The surface this nanobody covers is mostly β-strand, with two glutamates, two arginines and a small hydrophobic patch, joined by a pair of loop prolines and a histidine from a helix. It belongs to an SRPBCC domain-containing protein from Nocardioides.

Target sequence: MIELAHRAKKLPPPPHVVFESLAEPRRTGGRPWLFLEPDEVDPRVLVAEPPERVVWSSLWPSRPDDEIHFAVLPHENETRLVFTHLSPLPLPDDPTLRHLRRRINVLLWADLRESYDA

Starting nanobody: QVQLQESGGGLVQAGGSLRLSCAASGTTSSIYVMGWYRQAPGKEREFVATITREGRAYYADSVKGRFTISRDNAKNTVYLQMNSLKPEDTAVYYCAVRLESKSPDTLSPRYWGQGTQVTVSS

Predicted structure:
């Protein structure tokens, strides 16, 4: 598989909280955050190794064998979340690649992060 | 490099108990996560329990309330106390560890033990 995107940023909660959000993104009791576009589907959690590793299936029906790999790393009392978007397909054209990257970045660094606000 | 020595498996009747142990050696690095996975014949390896260096434990739903994981950081040893065992718990149990990564933004590889057989008879 080839890498389409890779990014790491800090999130406020400790690793176990971020892991739970990624392993059960639709669970009740938390603030909803997985806000998908009409052309996207809920991921399946292909791998869940608490607290440090989660793998999602693709969000896009047109790319059904893509995977989003998460490393949930401790950073002091917070989390450094790393994602890697992997695909068995060749690199798409630039507009498509920018769209895929933007969508993951919005879901994690805006929607997920804001779900942790008091 | 990292060597994992498992012990404590065996044959036990349903309702019984076993305690698994796994000692890690061959590393000077801190061990981030230690835990247990299991594989029954014809099935994929599945998560059982993990514990962080700080003592936070995680359990599969199928074992919550019956299994207890603990860790001795001074000995780099993880334990799994398995109570109220069921025939469905029959599997090879694998010790697994992940070291703290030397590189930023990466996970170190997971190291696996050779496995210990647990057989629960009805």
């Amino acid at each position: 598989m080839i890498e389409l995107a890779h990014r790491a940023k800090k999130l406020p909660p400790p690793p176990h909280v971020v892991f739970e959000s990624l392993a059960e993104p639709r669970r009740t009791g938390g603030r909803p955050w997985l806000f998908l576009e009409p052309d996207e589907v809920d991921p399946r959690v292909l791998v869940a190794e608490p607290p440090e590793r989660v793998v999602w299936s693709s969000l896009w029906p047109s790319r059904p064998d893509d995977e989003i790999h998460f490393a949930v790393l401790p950073h002091e009392n917070e989390t450094r979340l790393v994602f890697t978007h992997l695909s068995p397909l060749p690199l798409p054209d630039d507009p498509t690649l920018r769209h895929l990257r933007r969508r993951i970045n919005v879901l994690l660094w805006a929607d997920l992060r804001e779900s942790y606000d008091a | 490099q990292v060597q994992l020595q498992e012990s404590g498996g065996g044959l036990v009747q349903a309702g019984g108990s076993l305690r698994l142990s796994c000692a890690a050696s061959g590393t000077t690095s801190s061990i981030y996560v230690m835990g247990w996975y299991r594989q029954a014949p014809g099935k994929e390896r599945e998560f059982v329990a993990t514990i962080t260096r700080e003592g936070r434990a995680y359990y599969a739903d199928s074992v919550k309330g019956r299994f207890t994981i603990s860790r001795d950081n001074a000995k780099n040893t993880v334990y799994l106390q398995m109570n109220s065992l069921k025939p469905e718990d029959t599997a090879v149990y694998y010790c697994a560890v992940r070291l703290e990564s030397k590189s930023p933004d990466t996970l170190s590889p997971r190291y696996w033990g050779q496995g210990t057989q647990v057989t629960v008879s009805s």

Numbering runs sequentially along each chain, without an antibody scheme. Each mutant is built on the best design so far, called the parent, and compared with it. All structures and binding outcomes here are computed predictions that only experiments could confirm.

## Mutant 1: position 58

Q: What does asparagine in place of Tyr58 do in the binder's CDR2 loop?

A: The mutant ranks far lower. Tyrosine lies against the target's His16, Pro50 and Pro51, and with asparagine no reliable complex is predicted. A small polar amide is probably a poor substitute for a broad face against these three rings.

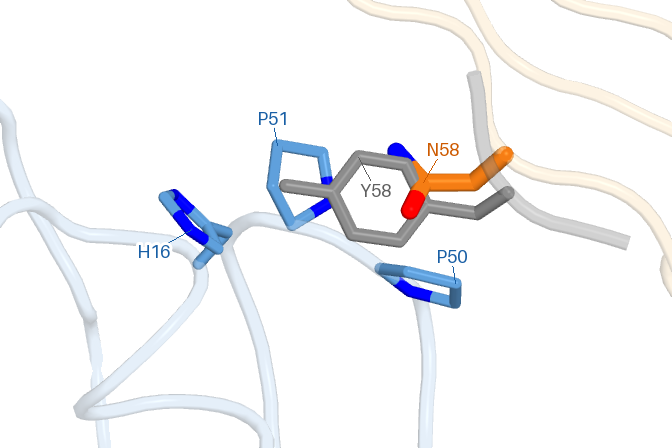
Asparagine in place of Tyr58 beside target His16, Pro50 and Pro51, with the old side chain gray, the new one orange and the target's residues blue. The close-ups each come from a single predicted structure, whose polar contacts are dashed; the text follows the consensus of the predictions, so the two can differ.

## Mutant 2: position 103

Q: How does isoleucine in place of Ser103, in CDR3, fare?

A: It ranks higher and becomes the parent. Neither side chain touches the target consistently, so the contacts do not explain the gain.

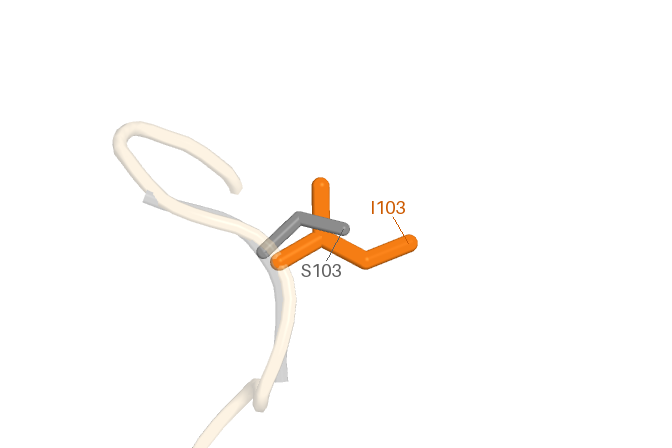
Isoleucine in place of Ser103, with no target residue near enough to draw.

## Mutant 3: position 56

Q: What about phenylalanine in place of Arg56, in CDR2?

A: This one ranks lower. Arginine both rests on target His16 and hydrogen-bonds to it, while phenylalanine keeps only the packing. Binder Tyr32 gains a hydrogen bond to the backbone of target Val72, evidently without compensating. A wholly nonpolar side chain may suit position 56 less well.

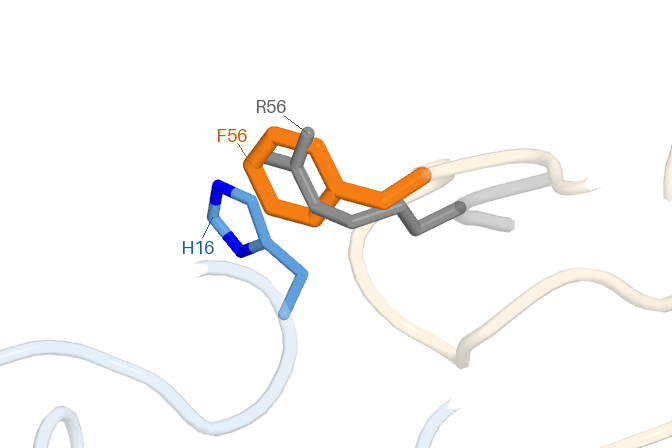
Phenylalanine in place of Arg56, beside target His16.

## Mutant 4: position 50

Q: What happens with glycine in place of Thr50, in CDR2?

A: The design ranks lower. Threonine hydrogen-bonds to the backbone of target Pro50, whereas glycine, lacking a side chain, makes no lasting contact. That missing bond is a likely cause, although binder Arg110 also loses its packing against target Glu49.

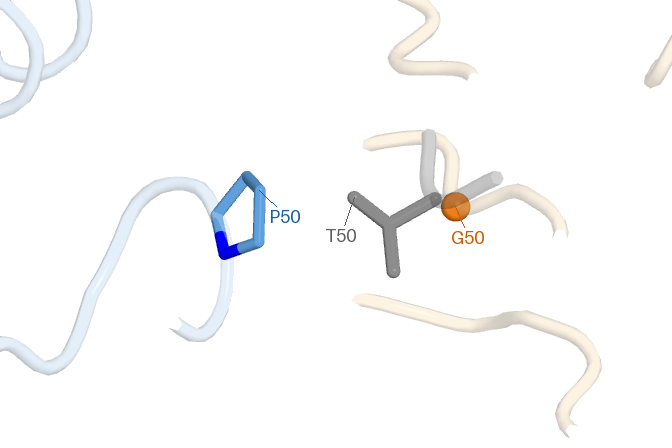
Glycine in place of Thr50, beside target Pro50.

## Mutant 5: positions 50 and 56

Q: How does CDR2 take isoleucine in place of Thr50 plus valine in place of Arg56?

A: The pair ranks far lower, with no dependable binding geometry. Neither hydrocarbon side chain can supply the parent's hydrogen bonds to target Pro50 and His16, but each edit's share of the loss is unknown.

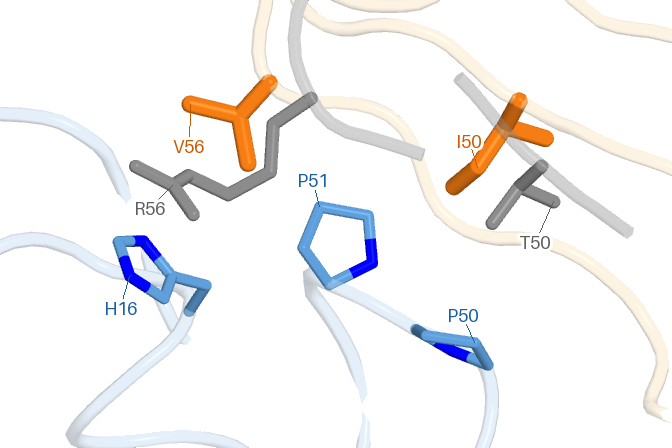
Isoleucine in place of Thr50 and valine in place of Arg56, near target His16, Pro50 and Pro51.

## Mutant 6: position 110

Q: What comes of leucine in place of Arg110, in CDR3?

A: The mutant ranks higher, and the edit is carried forward. Arginine forms salt bridges with target Glu49 and Glu52, and leucine gives up both while still packing against Glu49. Binder Arg98 already pairs with both glutamates, so a second positive charge may not repay the cost of shedding its water.

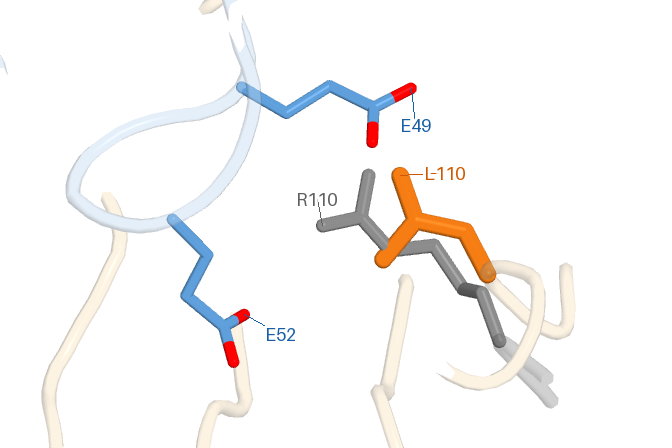
Leucine in place of Arg110, beside target Glu49 and Glu52.

## Mutant 7: positions 54 and 56

Q: What if CDR2 carries aspartate in place of Glu54 and tyrosine in place of Arg56?

A: It ranks about level, and the parent stays. Neither acid at 54 has a steady target partner. Tyrosine packs against target His16 without arginine's hydrogen bond, suggesting that this bond is dispensable, at least in this pairing.

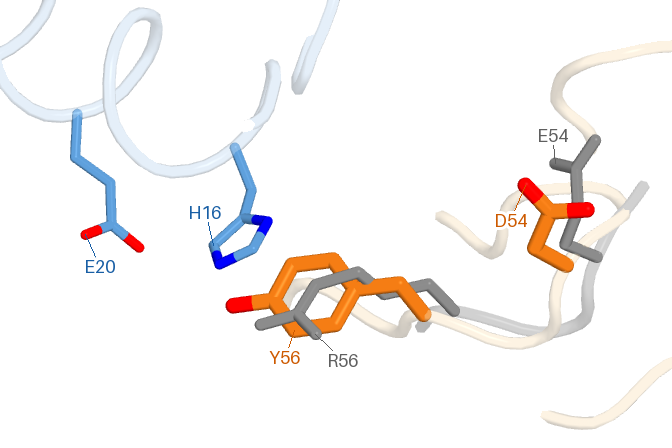
Tyrosine in place of Arg56 and aspartate in place of Glu54, with target His16 and Glu20.

## Mutant 8: positions 56 and 98

Q: Where does histidine in place of Arg56, with asparagine in place of Arg98 in CDR3, leave the design?

A: It ranks far lower and cannot be placed reliably on the target. Arg56 meets target His16, while Arg98 forms salt bridges with target Glu49 and Glu52. Short, neutral asparagine cannot replace those bridges, a plausible cause, though the histidine may contribute.

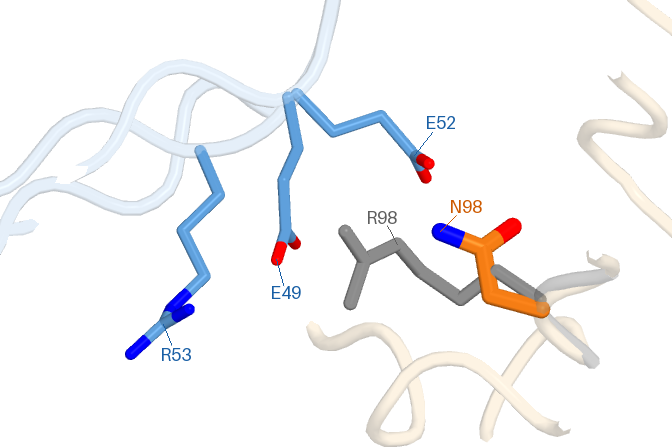
Asparagine in place of Arg98, near target Glu49, Glu52 and Arg53.

## Mutant 9: position 105

Q: What is the effect of isoleucine in place of Asp105, in CDR3?

A: The result ranks far lower, and its bound position is uncertain. Aspartate packs against target Arg80 and Val82 and forms a salt bridge with the arginine. Isoleucine presumably leaves that charge without a polar partner.

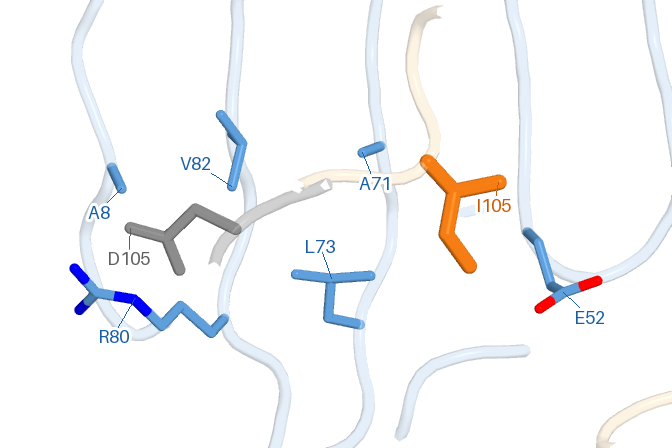
Isoleucine in place of Asp105, with target residues including Leu73, Arg80 and Val82.

## Mutant 10: position 98

Q: How does lysine in place of Arg98 compare?

A: It ranks far lower. Lysine keeps the packing and salt bridge with target Glu52 but misses Glu49. Binder Val33, Leu107 and Leu110 also lose their packing against target Glu52, Leu73 and Glu49, respectively. Arginine's flat, branched tip may organize this region in a way that a single amino group cannot.

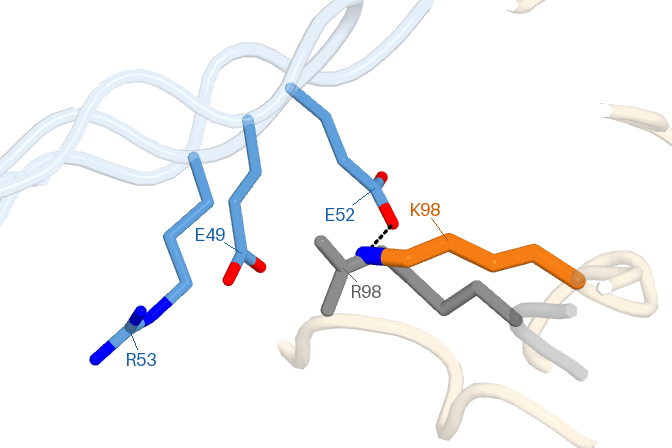
Lysine in place of Arg98, near target Glu49, Glu52 and Arg53.

## Mutant 11: positions 33 and 105

Q: What follows from proline in place of Val33, in CDR1, and glutamate in place of Asp105?

A: Together they rank far lower, yielding no trustworthy complex. In the parent, Val33 touches target Glu52 and Asp105 pairs with target Arg80. Proline could distort the backbone, or glutamate could be too long despite its matching charge, and this mutant cannot tell those apart.

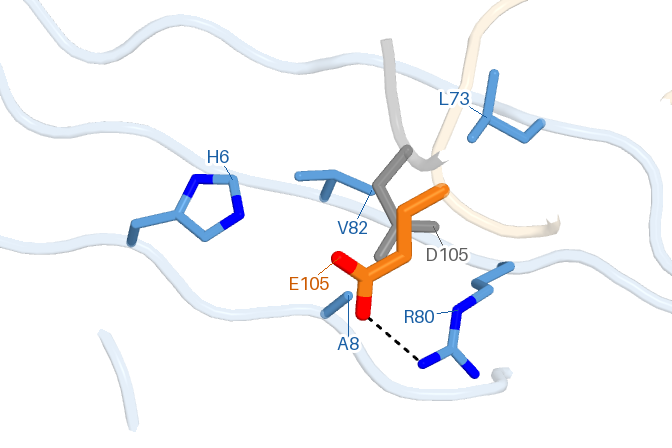
Glutamate in place of Asp105, with target His6, Ala8, Leu73, Arg80 and Val82.

## Mutant 12: positions 98 and 105

Q: What about alanine in place of Arg98 alongside glycine in place of Asp105?

A: This mutant ranks far lower, and the prediction settles on no clear placement. The edits remove the side chains that bridge to target Glu49, Glu52 and Arg80, probably leaving CDR3 poorly anchored.

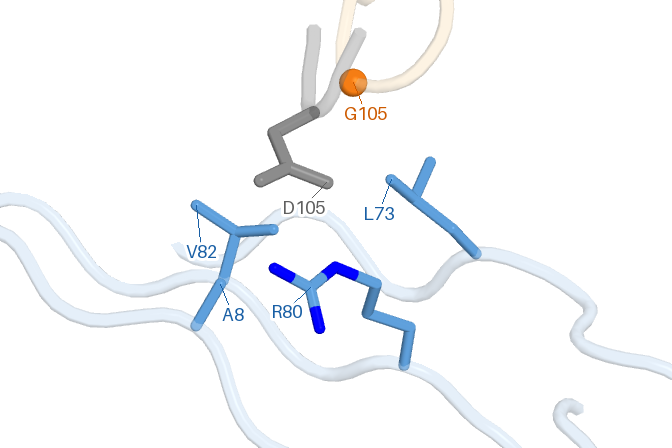
Glycine in place of Asp105, near target Ala8, Leu73, Arg80 and Val82.

## Mutant 13: position 100

Q: What does leucine in place of Glu100 do in CDR3?

A: The ranking hardly moves, and the edit is not kept. Neither residue holds a contact with the target, which may be why trading a charge for a hydrocarbon matters so little.

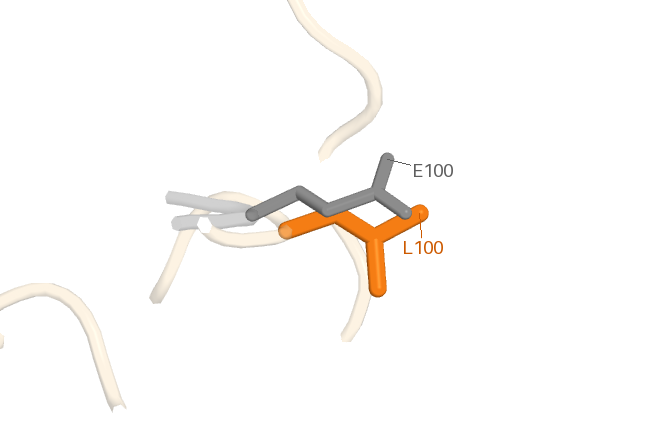
Leucine in place of Glu100, with no target residue near enough to draw.

## Mutant 14: positions 50 and 58

Q: How do glycine in place of Thr50 and leucine in place of Tyr58 fare together?

A: They rank far lower, without a convincing bound arrangement. Glycine, already unfavorable alone, removes the hydrogen bond to target Pro50. Leucine may add to the loss because it offers no flat ring to target His16, Pro50 and Pro51.

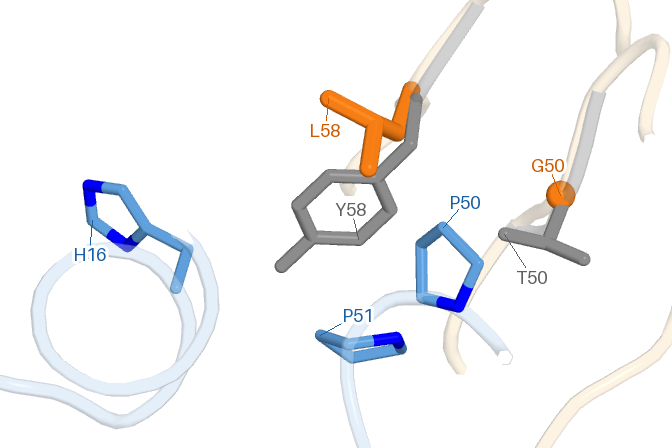
Leucine in place of Tyr58 and glycine in place of Thr50, beside target His16, Pro50 and Pro51.

## Mutant 15: position 105

Q: What happens with asparagine in place of Asp105?

A: It ranks about the same, so the parent keeps aspartate. Asparagine still packs against target Val82 and replaces the salt bridge to Arg80 with a hydrogen bond. Set beside the isoleucine result, this suggests that size and polarity matter more here than charge.

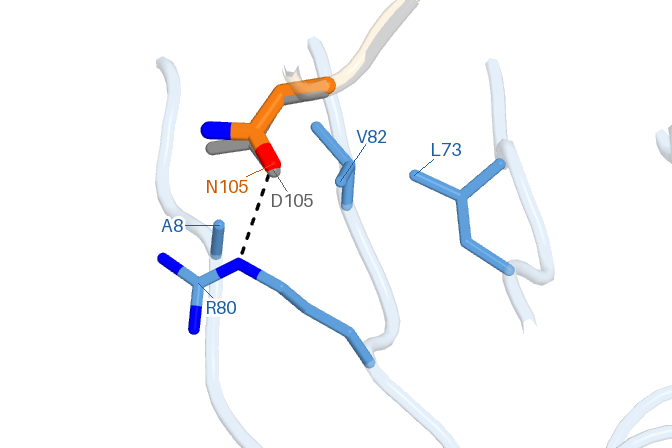
Asparagine in place of Asp105, near target Ala8, Leu73, Arg80 and Val82.

## Mutant 16: positions 32 and 58

Q: What comes of asparagine in place of Tyr32, in CDR1, with phenylalanine in place of Tyr58?

A: The mutant ranks higher, and both edits pass into the parent. Tyr32 packs against target Glu52, which asparagine only grazes. Phenylalanine retains the contacts with target His16, Pro50 and Pro51, so the hydroxyl at 58 appears unnecessary. Neither edit is tested alone, and the contacts offer no clear reason for the gain.

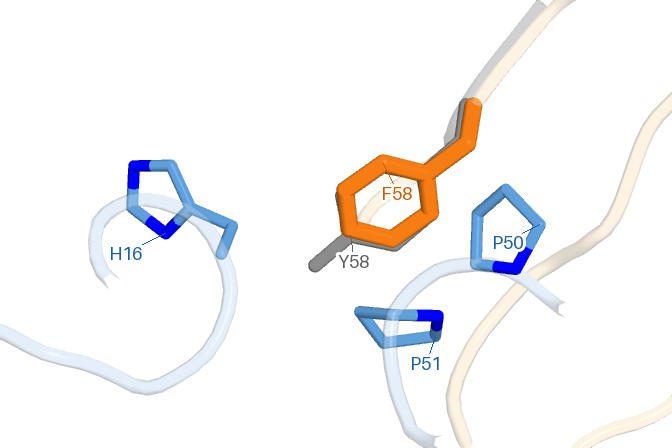
Phenylalanine in place of Tyr58, beside target His16, Pro50 and Pro51.

## Mutant 17: positions 98 and 106

Q: How does CDR3 take lysine in place of Arg98 plus isoleucine in place of Thr106?

A: The combination ranks far lower. Here lysine bridges to both target Glu49 and Glu52 but loses arginine's packing against Glu52. Isoleucine gives up threonine's faint contact with target Leu73, while binder Val33 gains one with target Pro51. Salt bridges alone seem insufficient at 98, though the edit at 106 may share the blame.

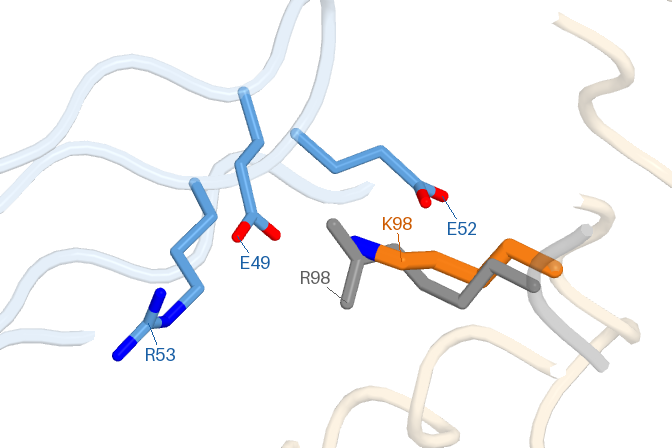
Lysine in place of Arg98, with target Glu49, Glu52 and Arg53.

## Mutant 18: position 98

Q: What is the effect of tyrosine in place of Arg98?

A: It ranks far lower, and no well-defined complex emerges. Tyrosine is large and flat but neutral, so it probably cannot stand in for arginine's pairing with target Glu49 and Glu52.

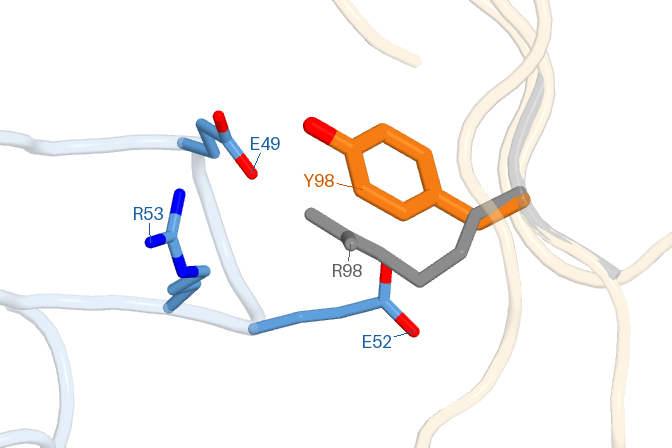
Tyrosine in place of Arg98, near target Glu49, Glu52 and Arg53.

## Mutant 19: positions 32 and 98

Q: What if the binder has glutamine in place of Asn32 and asparagine in place of Arg98?

A: This design ranks far lower, with its placement unresolved. Asn32 only brushes target Glu52, whereas Arg98 bridges to both glutamates. The other mutants at 98 make losing arginine the likelier cause, without ruling out the glutamine.

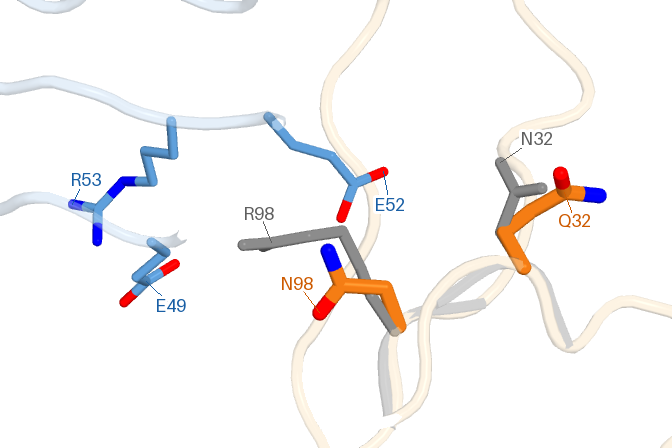
Asparagine in place of Arg98 and glutamine in place of Asn32, with target Glu49, Glu52 and Arg53.

## The resulting design

The best design is mutant 16, which ranks far higher than the start and has a confidently predicted interface. It carries asparagine in place of Tyr32, phenylalanine in place of Tyr58, isoleucine in place of Ser103 and leucine in place of Arg110.

Final nanobody: QVQLQESGGGLVQAGGSLRLSCAASGTTSSINVMGWYRQAPGKEREFVATITREGRAFYADSVKGRFTISRDNAKNTVYLQMNSLKPEDTAVYYCAVRLESKIPDTLSPLYWGQGTQVTVSS

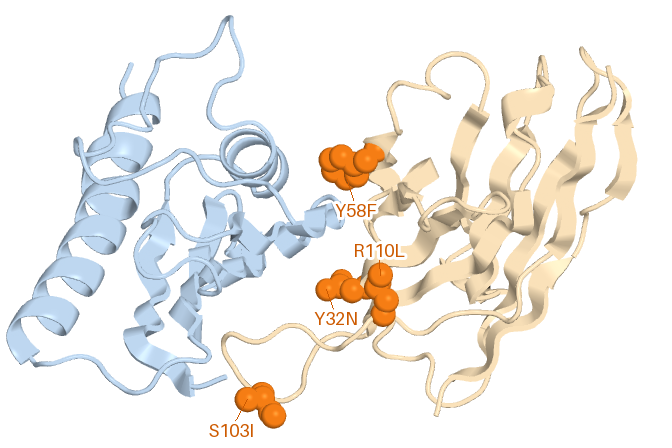
The whole final complex, with the target pale blue, the binder pale orange and side chains that differ from the start as orange spheres.

## What this target wants

In CDR3, the predictions favor arginine at 98, facing target Glu49 and Glu52. Every mutant that replaces it ranks far lower, even with lysine, whereas nearby position 110 does better with leucine than with a second arginine. Position 105 suits a short polar partner for target Arg80, either aspartate or asparagine.

In CDR2, they favor an aromatic ring at 58 against target His16, Pro50 and Pro51, and threonine at 50 to hydrogen-bond to the Pro50 backbone. At 56, arginine or perhaps tyrosine covers target His16.

Binder Leu107 lies against target Glu52, Arg53, Ala71 and Leu73, and binder Phe47 and Thr52 meet the two prolines, but alternatives there are untested. Isoleucine at binder position 103 is favored without any steady contact.

The changes to avoid, for predicted binding, are replacing the binder's Arg98, removing the ring at 58, stripping the hydroxyl from 50, and putting a purely nonpolar side chain at 56 or 105.